Scientist: The target is a hemerythrin-like domain-containing protein from a Deltaproteobacteria bacterium: MTSFDALESAHRDIVPRLQMLCDAVRDAGEKDQLVFFDEIRVRIEKAHSVDELLEPFMALSTSAFRGFAMNWESIAILDEVLETSSHISEILARGEETVH

The starting antibody Fv, numbered sequentially along each chain, is: VH: QVQLVQSGAEVKKPGASVKVSCKASGYSFLFSFMSWVRQAPGQGLEWMGWIQAFIGLTNYAQKLQGRVTMTTDTSTSTAYMELRSLRSDDTAVYYCAREPRAIPTLIELWGRGTLVTVSS VL: DIQMTQSPSSVSASVGDRVTITCRASQGISNYLAWYQQKPGKAPKLLIYAASRLQSGVPSRFSGSGSGTDFTLTISSLQPEDFATYYCQQFYSDDVTFGGGTKVEIK

This is the structural model for those sequences.
């Protein structure tokens, strides 16, 4: 059985990619997109427990329905973020998270 | 490796229903979208709709509204498409297809297809 | 509904030929256009997305161009394995539509 630390994975794998996404949408001048993704990034970065991941992961899961006109660089980064957050969410649903 | 494994061929009579399954593996299913596209013999591609597994949100092609239902079972990473009140012109190969999670309308990977034949 | 008009409906060409297929949208779709290849008896395969970006694993003889309403798929040097039907797809709107297809036959 493989140990899994959902909080560590979110900090290691999602936060840096969300920073890349924020940089890309900022460079594109997309203020509404930046506000949305940066708030999610900060919430995940500051999370101290798995429970604090639930709201930001829910927000991520609905990002396709926000009506954002995203450029292709931003779309590619977001797709990676969504794959990773989906993976962590599936592990959490199965109860395979490492207990502290 | 990403795989989409569809259920086997079906033969149905007019007025019946068919439910096609699509089991996904090799990628995270929960936040993903699954599209369904059909192709009548010798014809082009017709988009039927998509579903997002996590919250079950759907978007159906307008001409199929009321006849199609898409569902998922996240515990088995399986998507389902049910078409009701079948007619002979519903004879087609039905494909499930994976979409990027950020763009639920771009189809990037297709299943092998399920032939549904509707005949009297 | 965004209508996608492909032409020609079919083309016969020799190995090595340059083949050009066009797709026209009934309204502007920016670069939200994909191209698919379907060989007989097989599922479609994504070749190009965002009008001009090659999907991973697709040979470089395939290229796409265009923006707005007029789009082109080009096969620079036709190979025997390129016998297939090609479809364009707009993914600009929530109601996905495909072009009618272009069948490429090898002489």
């Amino acid at each position: 059985m493989t140990s899994f630390d959902a909080l560590e994975s979110a900090h290691r794998d999602i936060v840096p990619r969300l920073q890349m996404l924020c940089d890309a949408v900022r460079d594109a001048g997309e203020k509404d997109q930046l506000v949305f993704f940066d708030e999610i990034r900060v919430r995940i970065e500051k999370a101290h427990s798995v429970d604090e991941l639930l709201e930001p992961f829910m927000a991520l899961s609905t990002s396709a329905f926000r009506g954002f006109a995203m450029n292709w660089e931003s779309i590619a980064i977001l797709d990676e973020v969504l794959e990773t957050s989906s993976h962590i969410s599936e592990i959490l649903a199965r109860g395979e998270e490492t207990v502290h | 490796q990403v795989q989409l494994v569809q259920s086997g061929a079906e033969v149905k009579k007019p007025g019946a229903s068919v439910k096609v399954s699509c089991k996904a593996s090799g990628y995270s299913f929960l936040f993903s979208f699954m599209s369904w596209v059909r192709q009548a013999p010798g014809q082009g591609l017709e988009w039927m709709g998509w579903i997002q597994a996590f919250i079950g949100l759907t978007n159906y092609a307008q001409k199929l509204q009321g006849r199609v239902t898409m569902t998922t079972d996240t515990s088995t990473s399986t998507a389902y498409m049910e078409l009701r009140s079948l007619r002979s012109d519903d004879t087609a190969v039905y494909y499930c297809a994976r979409e990027p999670r950020a763009i639920p309308t771009l189809i990037e990977l297709w299943g092998r297809g399920t032939l549904v034949t509707v005949s009297s | 509904d965004i209508q996608m008009t492909q032409s020609p409906s079919s083309v016969s060409a020799s190995v090595g030929d340059r083949v050009t297929i066009t797709c026209r949208a009934s309204q502007g779709i920016s670069n939200y256009l994909a191209w698919y290849q379907q060989k007989p008896g097989k599922a479609p395969k994504l070749l190009i997305y965002a009008a001009s970006r090659l999907q991973s694993g697709v040979p470089s003889r395939f290229s796409g161009s265009g923006s707005g309403t007029d789009f082109t798929l080009t096969i620079s040097s036709l190979q025997p394995e390129d016998f297939a039907t090609y479809y364009c797809q707009q993914f600009y709107s929530d109601d996905v539509t495909f072009g009618g297809g272009t069948k490429v036959e090898i002489k």

Colleague: All structures here are computed, so every effect on binding is a prediction rather than a measurement.

Scientist: What does heavy-chain R101Y in CDR-H3 do?

Colleague: It is predicted to strengthen binding greatly and becomes the template, the design that later substitutions build on. Heavy-chain Arg101 forms a salt bridge with target Glu83. Tyrosine gives that up but still lies against target Leu82 and Glu83, keeps the backbone hydrogen bond to Asp79, and adds packing there. This helical surface seems to reward a broad ring more than a complementary charge.

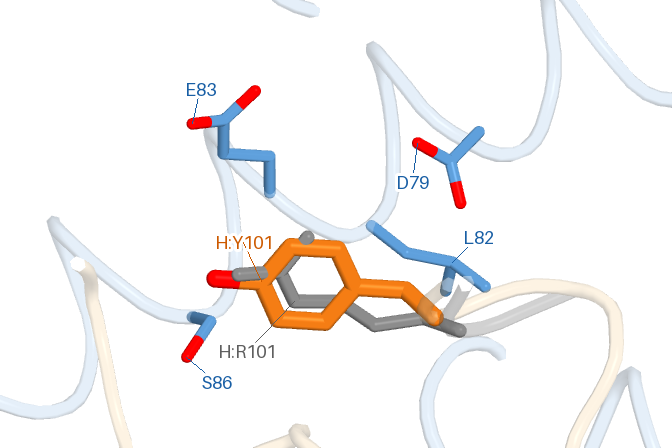
Heavy-chain R101Y, with the old side chain gray, the new one orange, and target Asp79, Leu82, Glu83 and Ser86 blue. Here and below, any dashes link polar atoms that lie close in one sampled model; the text follows the consensus of the predictions, so the two can differ.

Scientist: And heavy-chain S28G in CDR-H1?

Colleague: Binding is predicted to weaken, so the template keeps serine. That residue nestles against target Ser86 and His87 and hydrogen-bonds with both, as well as Glu90. Glycine manages only a backbone bond to Ser86, so the missing hydroxyl is the likely cost.

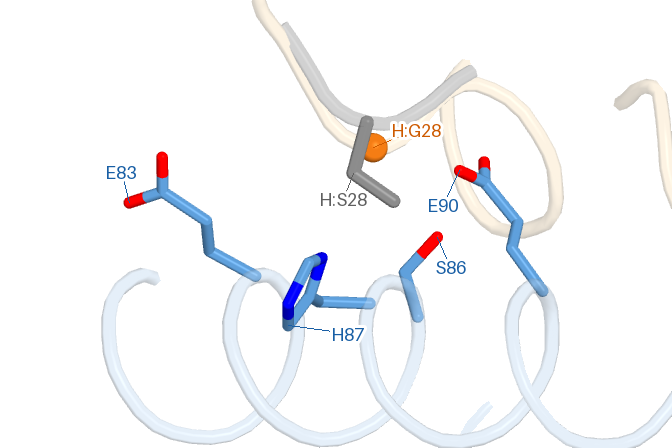
Heavy-chain S28G beside target Ser86, His87 and Glu90.

Scientist: How about heavy-chain I55L with light-chain Y32R?

Colleague: The pair is predicted to strengthen binding, and both carry forward. In CDR-L1, Tyr32 only grazes target Met70, whereas arginine hydrogen-bonds to its backbone and rests against target Trp72. In CDR-H2, Leu55 loosens isoleucine's contact with target Met58. The new contacts point toward the arginine, though neither substitution is isolated.

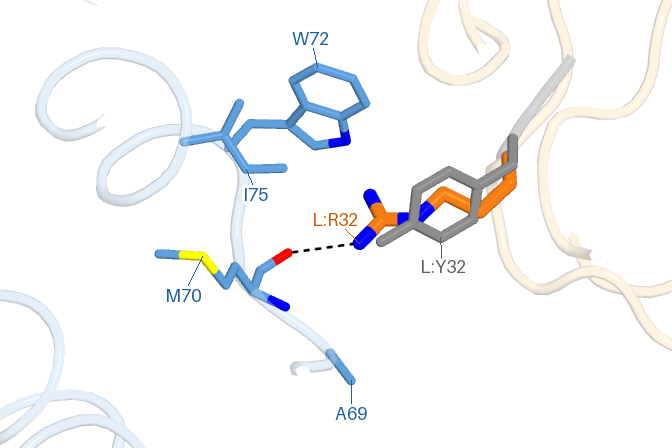
Light-chain Y32R near target Met70 and Trp72.

Scientist: The next step combines heavy-chain S28G/Q52H with light-chain N31D. What happens?

Colleague: This is predicted to weaken binding sharply, and the template stands. Heavy-chain Gly28 again loses serine's polar network, while His52 in CDR-H2 drops glutamine's hydrogen bond to the backbone of target Ser61. Light-chain Asp31 gains a bond to target Trp72. Glycine is a plausible contributor, since it is unfavorable alone.

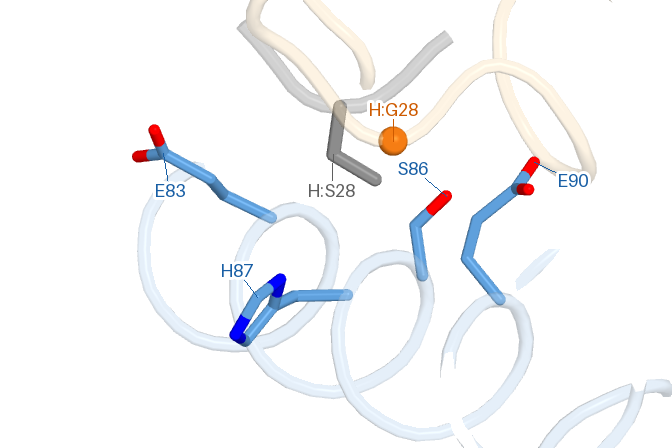
Heavy-chain S28G with target Glu83, Ser86, His87 and Glu90.

Scientist: What about heavy-chain Q52H/I103V with light-chain N31D?

Colleague: Together they are predicted to strengthen binding, and all three enter the template. Light-chain Asp31 hydrogen-bonds to target Trp72, which asparagine hardly reaches; a carboxylate is a natural partner for the indole NH. Heavy-chain His52 stays against target Phe65 without the Ser61 bond, and the shorter Val103 in CDR-H3 draws back from target Trp72 and Ile75. The reversal from the previous step casts more suspicion on glycine, although the valine differs too.

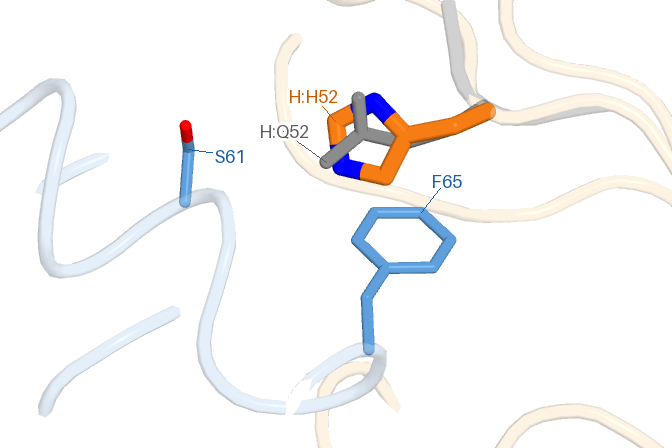
Heavy-chain Q52H beside target Ser61 and Phe65.

Scientist: What comes of heavy-chain F33W/P100G?

Colleague: That combination is predicted to weaken binding and is dropped. In CDR-H1, Phe33 covers target Ala64 and Phe65, but tryptophan retains only Phe65. Heavy-chain position 100 just brushes target Asp79 either way. The larger ring may fit poorly, or glycine may make CDR-H3 too flexible.

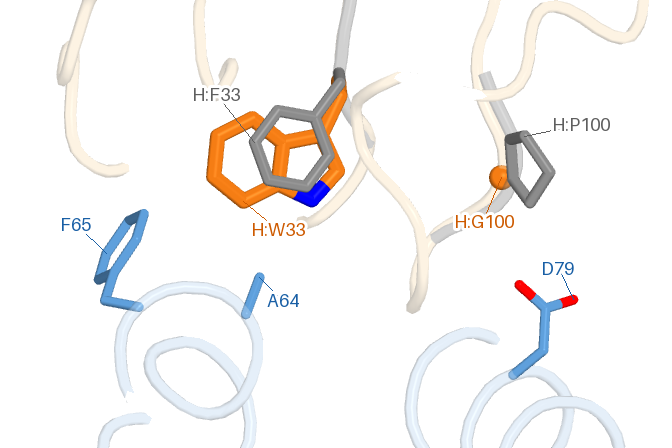
Heavy-chain F33W/P100G with target Ala64, Phe65 and Asp79.

Scientist: And heavy-chain L30F/E99S with light-chain R53L?

Colleague: Binding is predicted to strengthen, making this the new template. Heavy-chain Phe30 loses leucine's backbone bond to target Glu90 but extends its packing beyond Ser89 and Glu90 to Ala93. Heavy-chain position 99 has no lasting target contact before or after, and Leu53 in CDR-L2 gives up arginine's contact with target Trp72 and salt bridge to Glu73. Elsewhere, heavy-chain Phe31 and Leu55 reach target Met58, and heavy-chain His52 bonds to target Ser61. Better heavy-chain fit may outweigh the losses, but the credit belongs to the set.

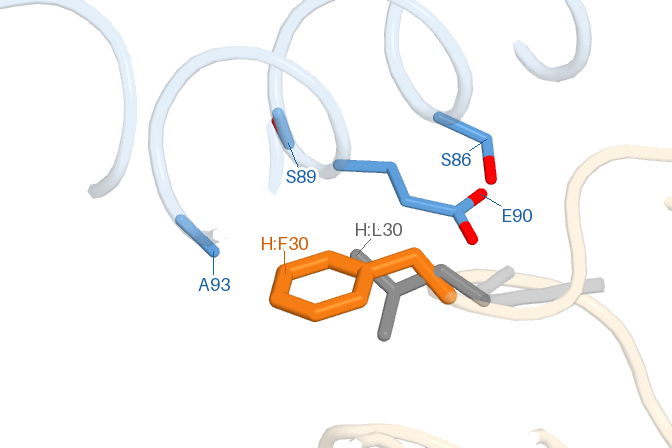
Heavy-chain L30F near target Ser89, Glu90 and Ala93.

Scientist: How does heavy-chain S28Y/F31W fare?

Colleague: Predicted binding is about the same, so the template stays. Heavy-chain Tyr28 trades serine's side-chain hydrogen bonds for wider packing. Heavy-chain Trp31 fills phenylalanine's site between target helices, adding contact with Leu54 and hydrogen bonds to Ser61, Ser85 and Ser89. Gains and losses may cancel; extra contacts alone do not guarantee improvement.

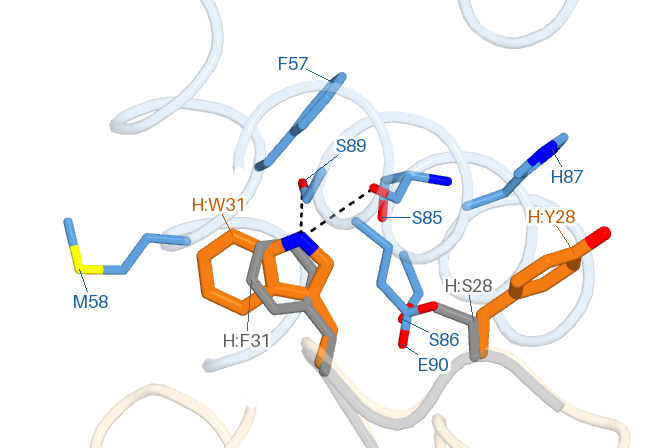
Heavy-chain S28Y/F31W among target Phe57, Met58, Ser85, Ser86, His87 and Ser89.

Scientist: What about heavy-chain S28F/F33W/L55W?

Colleague: These are predicted to weaken binding, and none is kept. Phe28 lies along the target helix but has no hydroxyl to replace serine's bonds. Trp33 preserves contact with target Ala64 and Phe65. Trp55 spreads from target Met58 to Thr62 and Phe65 and bonds to Ser61, while heavy-chain His52 loses its own Ser61 bond and heavy-chain Phe31 and Phe54 leave Met58. The added bulk may displace useful neighbors.

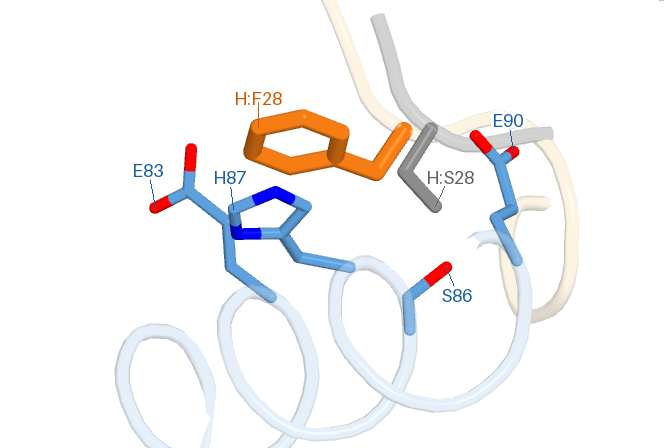
Heavy-chain S28F beside target Glu83, Ser86, His87 and Glu90.

Scientist: What follows from heavy-chain F29N with light-chain D31W?

Colleague: Binding is predicted to weaken greatly, so both are discarded. Heavy-chain Asn29 loses the backbone bond to target Glu90. Light-chain Trp31 exchanges aspartate's hydrogen bond for packing against target Asn71, Trp72 and Ile75, while light-chain Arg32 and Phe91 lose their hold on Trp72. A large ring may disrupt the cluster around that target residue.

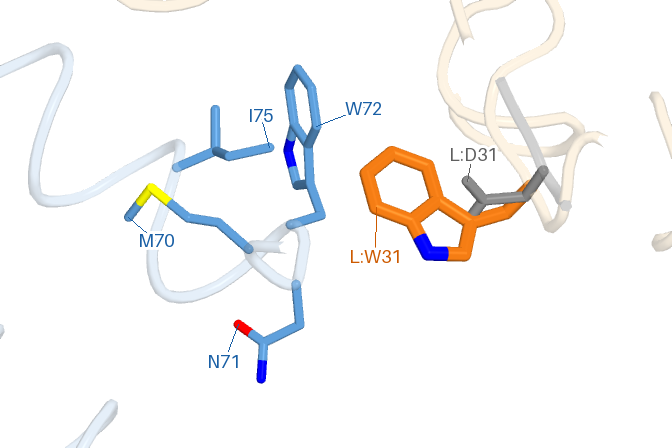
Light-chain D31W near target Asn71, Trp72 and Ile75.

Scientist: And heavy-chain L57G/Y101L with light-chain R32T?

Colleague: This step is predicted to weaken binding and leaves the template unchanged. Heavy-chain Gly57 loses target Phe65, heavy-chain Leu101 keeps its backbone bond to target Asp79 but not the packing, and light-chain Thr32 falls short of target Met70 and Trp72. A new salt bridge from heavy-chain Arg98 to target Glu83 apparently cannot make up for the smaller side chains.

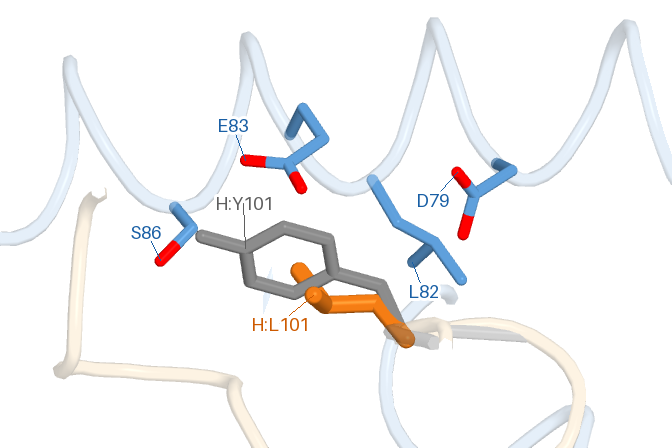
Heavy-chain Y101L with target Asp79, Leu82 and Glu83.

Scientist: What does light-chain A50V in CDR-L2 do?

Colleague: It leaves predicted binding essentially unchanged, and alanine stays. Either residue sits against target Trp72. With valine, heavy-chain Val103 gains contact with that ring while light-chain Asp31 loses its hydrogen bond to it, possibly an even exchange.

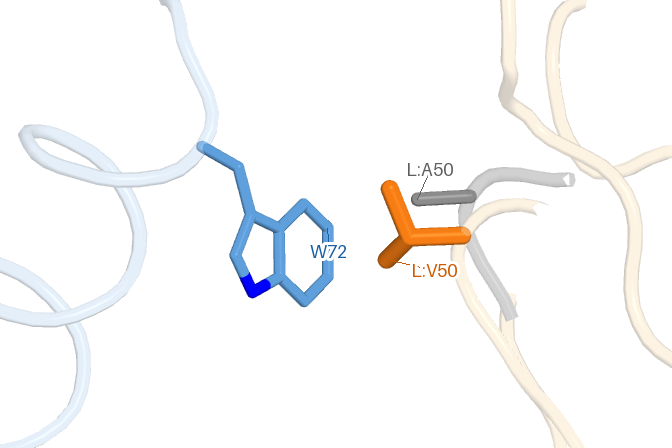
Light-chain A50V beside target Trp72.

Scientist: How about heavy-chain F30L/F33H with light-chain R32Y?

Colleague: The set is predicted to weaken binding and is not adopted. Heavy-chain Leu30 regains the backbone bond to target Glu90 but loses Ala93. The more polar heavy-chain His33 leaves target Ala64 and only skims Phe65. Light-chain Tyr32 this time matches arginine's contacts, so reduced heavy-chain packing is the likelier explanation.

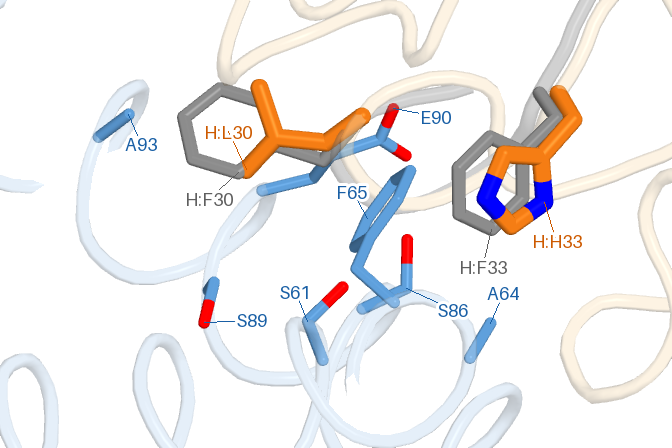
Heavy-chain F30L/F33H with target Ala64, Phe65, Glu90 and Ala93.

Scientist: What happens with heavy-chain F30T/F31T/A102V?

Colleague: They are predicted to weaken binding severely, and the template holds. The threonines hydrogen-bond to target Glu90 and Ser86 but abandon most of the surface the rings cover, including Phe57, Met58, Ser89 and Ala93. In CDR-H3, Val102 keeps target Leu78 but loses alanine's packing and backbone bond with Asp79. Small polar groups seem a poor replacement for buried rings, though the valine may share the blame.

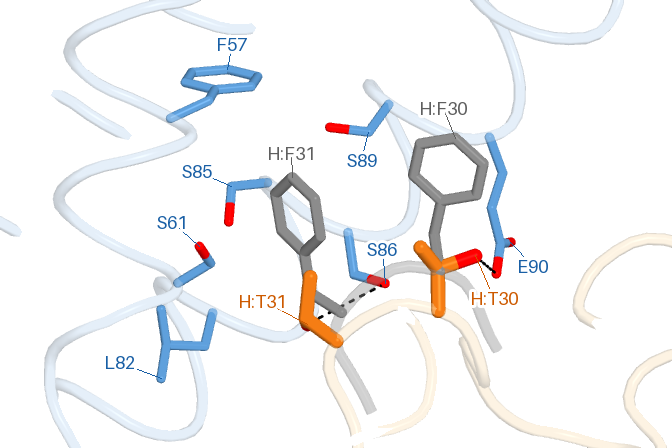
Heavy-chain F30T/F31T among target Phe57, Ser61, Ser86, Ser89 and Glu90.

Scientist: And heavy-chain F29V?

Colleague: Binding is predicted to hold roughly steady, and phenylalanine remains. Valine loses the backbone bond to target Glu90, while heavy-chain Phe54 and Ser75 pick up target Leu54 and Arg94, respectively. That bond looks dispensable, which hints that light-chain D31W matters more in its pairing with heavy-chain F29N, although asparagine need not behave like valine.

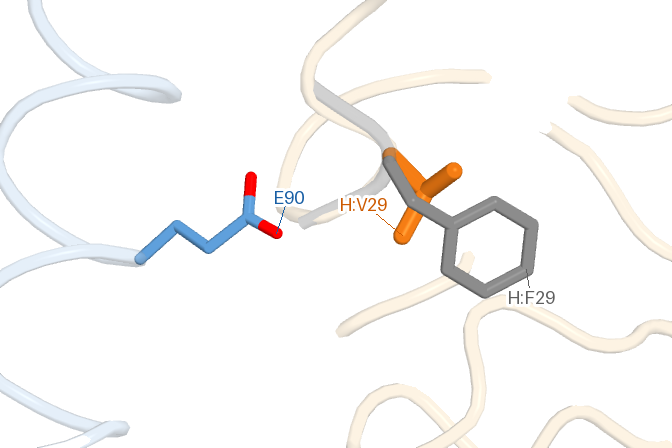
Heavy-chain F29V near target Glu90.

Scientist: Which design is best overall?

Colleague: The template from step seven, which is predicted to strengthen binding greatly over the start. It carries heavy-chain L30F/Q52H/I55L/E99S/R101Y/I103V and light-chain N31D/Y32R/R53L.

Its sequence is: VH: QVQLVQSGAEVKKPGASVKVSCKASGYSFFFSFMSWVRQAPGQGLEWMGWIHAFLGLTNYAQKLQGRVTMTTDTSTSTAYMELRSLRSDDTAVYYCARSPYAVPTLIELWGRGTLVTVSS VL: DIQMTQSPSSVSASVGDRVTITCRASQGISDRLAWYQQKPGKAPKLLIYAASLLQSGVPSRFSGSGSGTDFTLTISSLQPEDFATYYCQQFYSDDVTFGGGTKVEIK

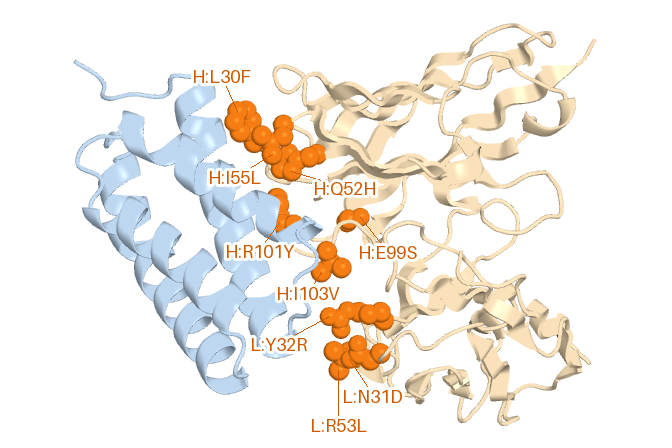
The final complex, with the target pale blue, the binder pale orange and side chains that differ from the start as orange spheres.

Scientist: So what does this target want from a binder?

Colleague: The predictions favor aromatic packing along its helices, supported by well-placed hydrogen bonds. Single substitutions give the clearest evidence: tyrosine at heavy-chain 101 over target Asp79, Leu82 and Glu83, and serine at heavy-chain 28 bonding with target Ser86, His87 and Glu90. Combined steps support phenylalanines at heavy-chain 30, 31 and 33, which respectively reach target Ala93, span Phe57 and Ser89, and cover Ala64 and Phe65. Heavy-chain Leu55 and Leu57 add nonpolar contact with target Met58 and Phe65, and the small heavy-chain Ala102 fits by target Leu78 and Asp79.

Around target Trp72, the favored light-chain arrangement has a compact hydrogen-bond acceptor at 31, a long donor at 32 that reaches the backbone of target Met70, and packing from light-chain Tyr49, Ala50 and Phe91.

The predictions argue against glycine at heavy-chain 28. Less directly, they discourage shrinking the contacting rings or introducing tryptophan at heavy-chain 33 or 55 or light-chain 31. Salt bridges to target Glu73 and Glu83 appear expendable when packing improves.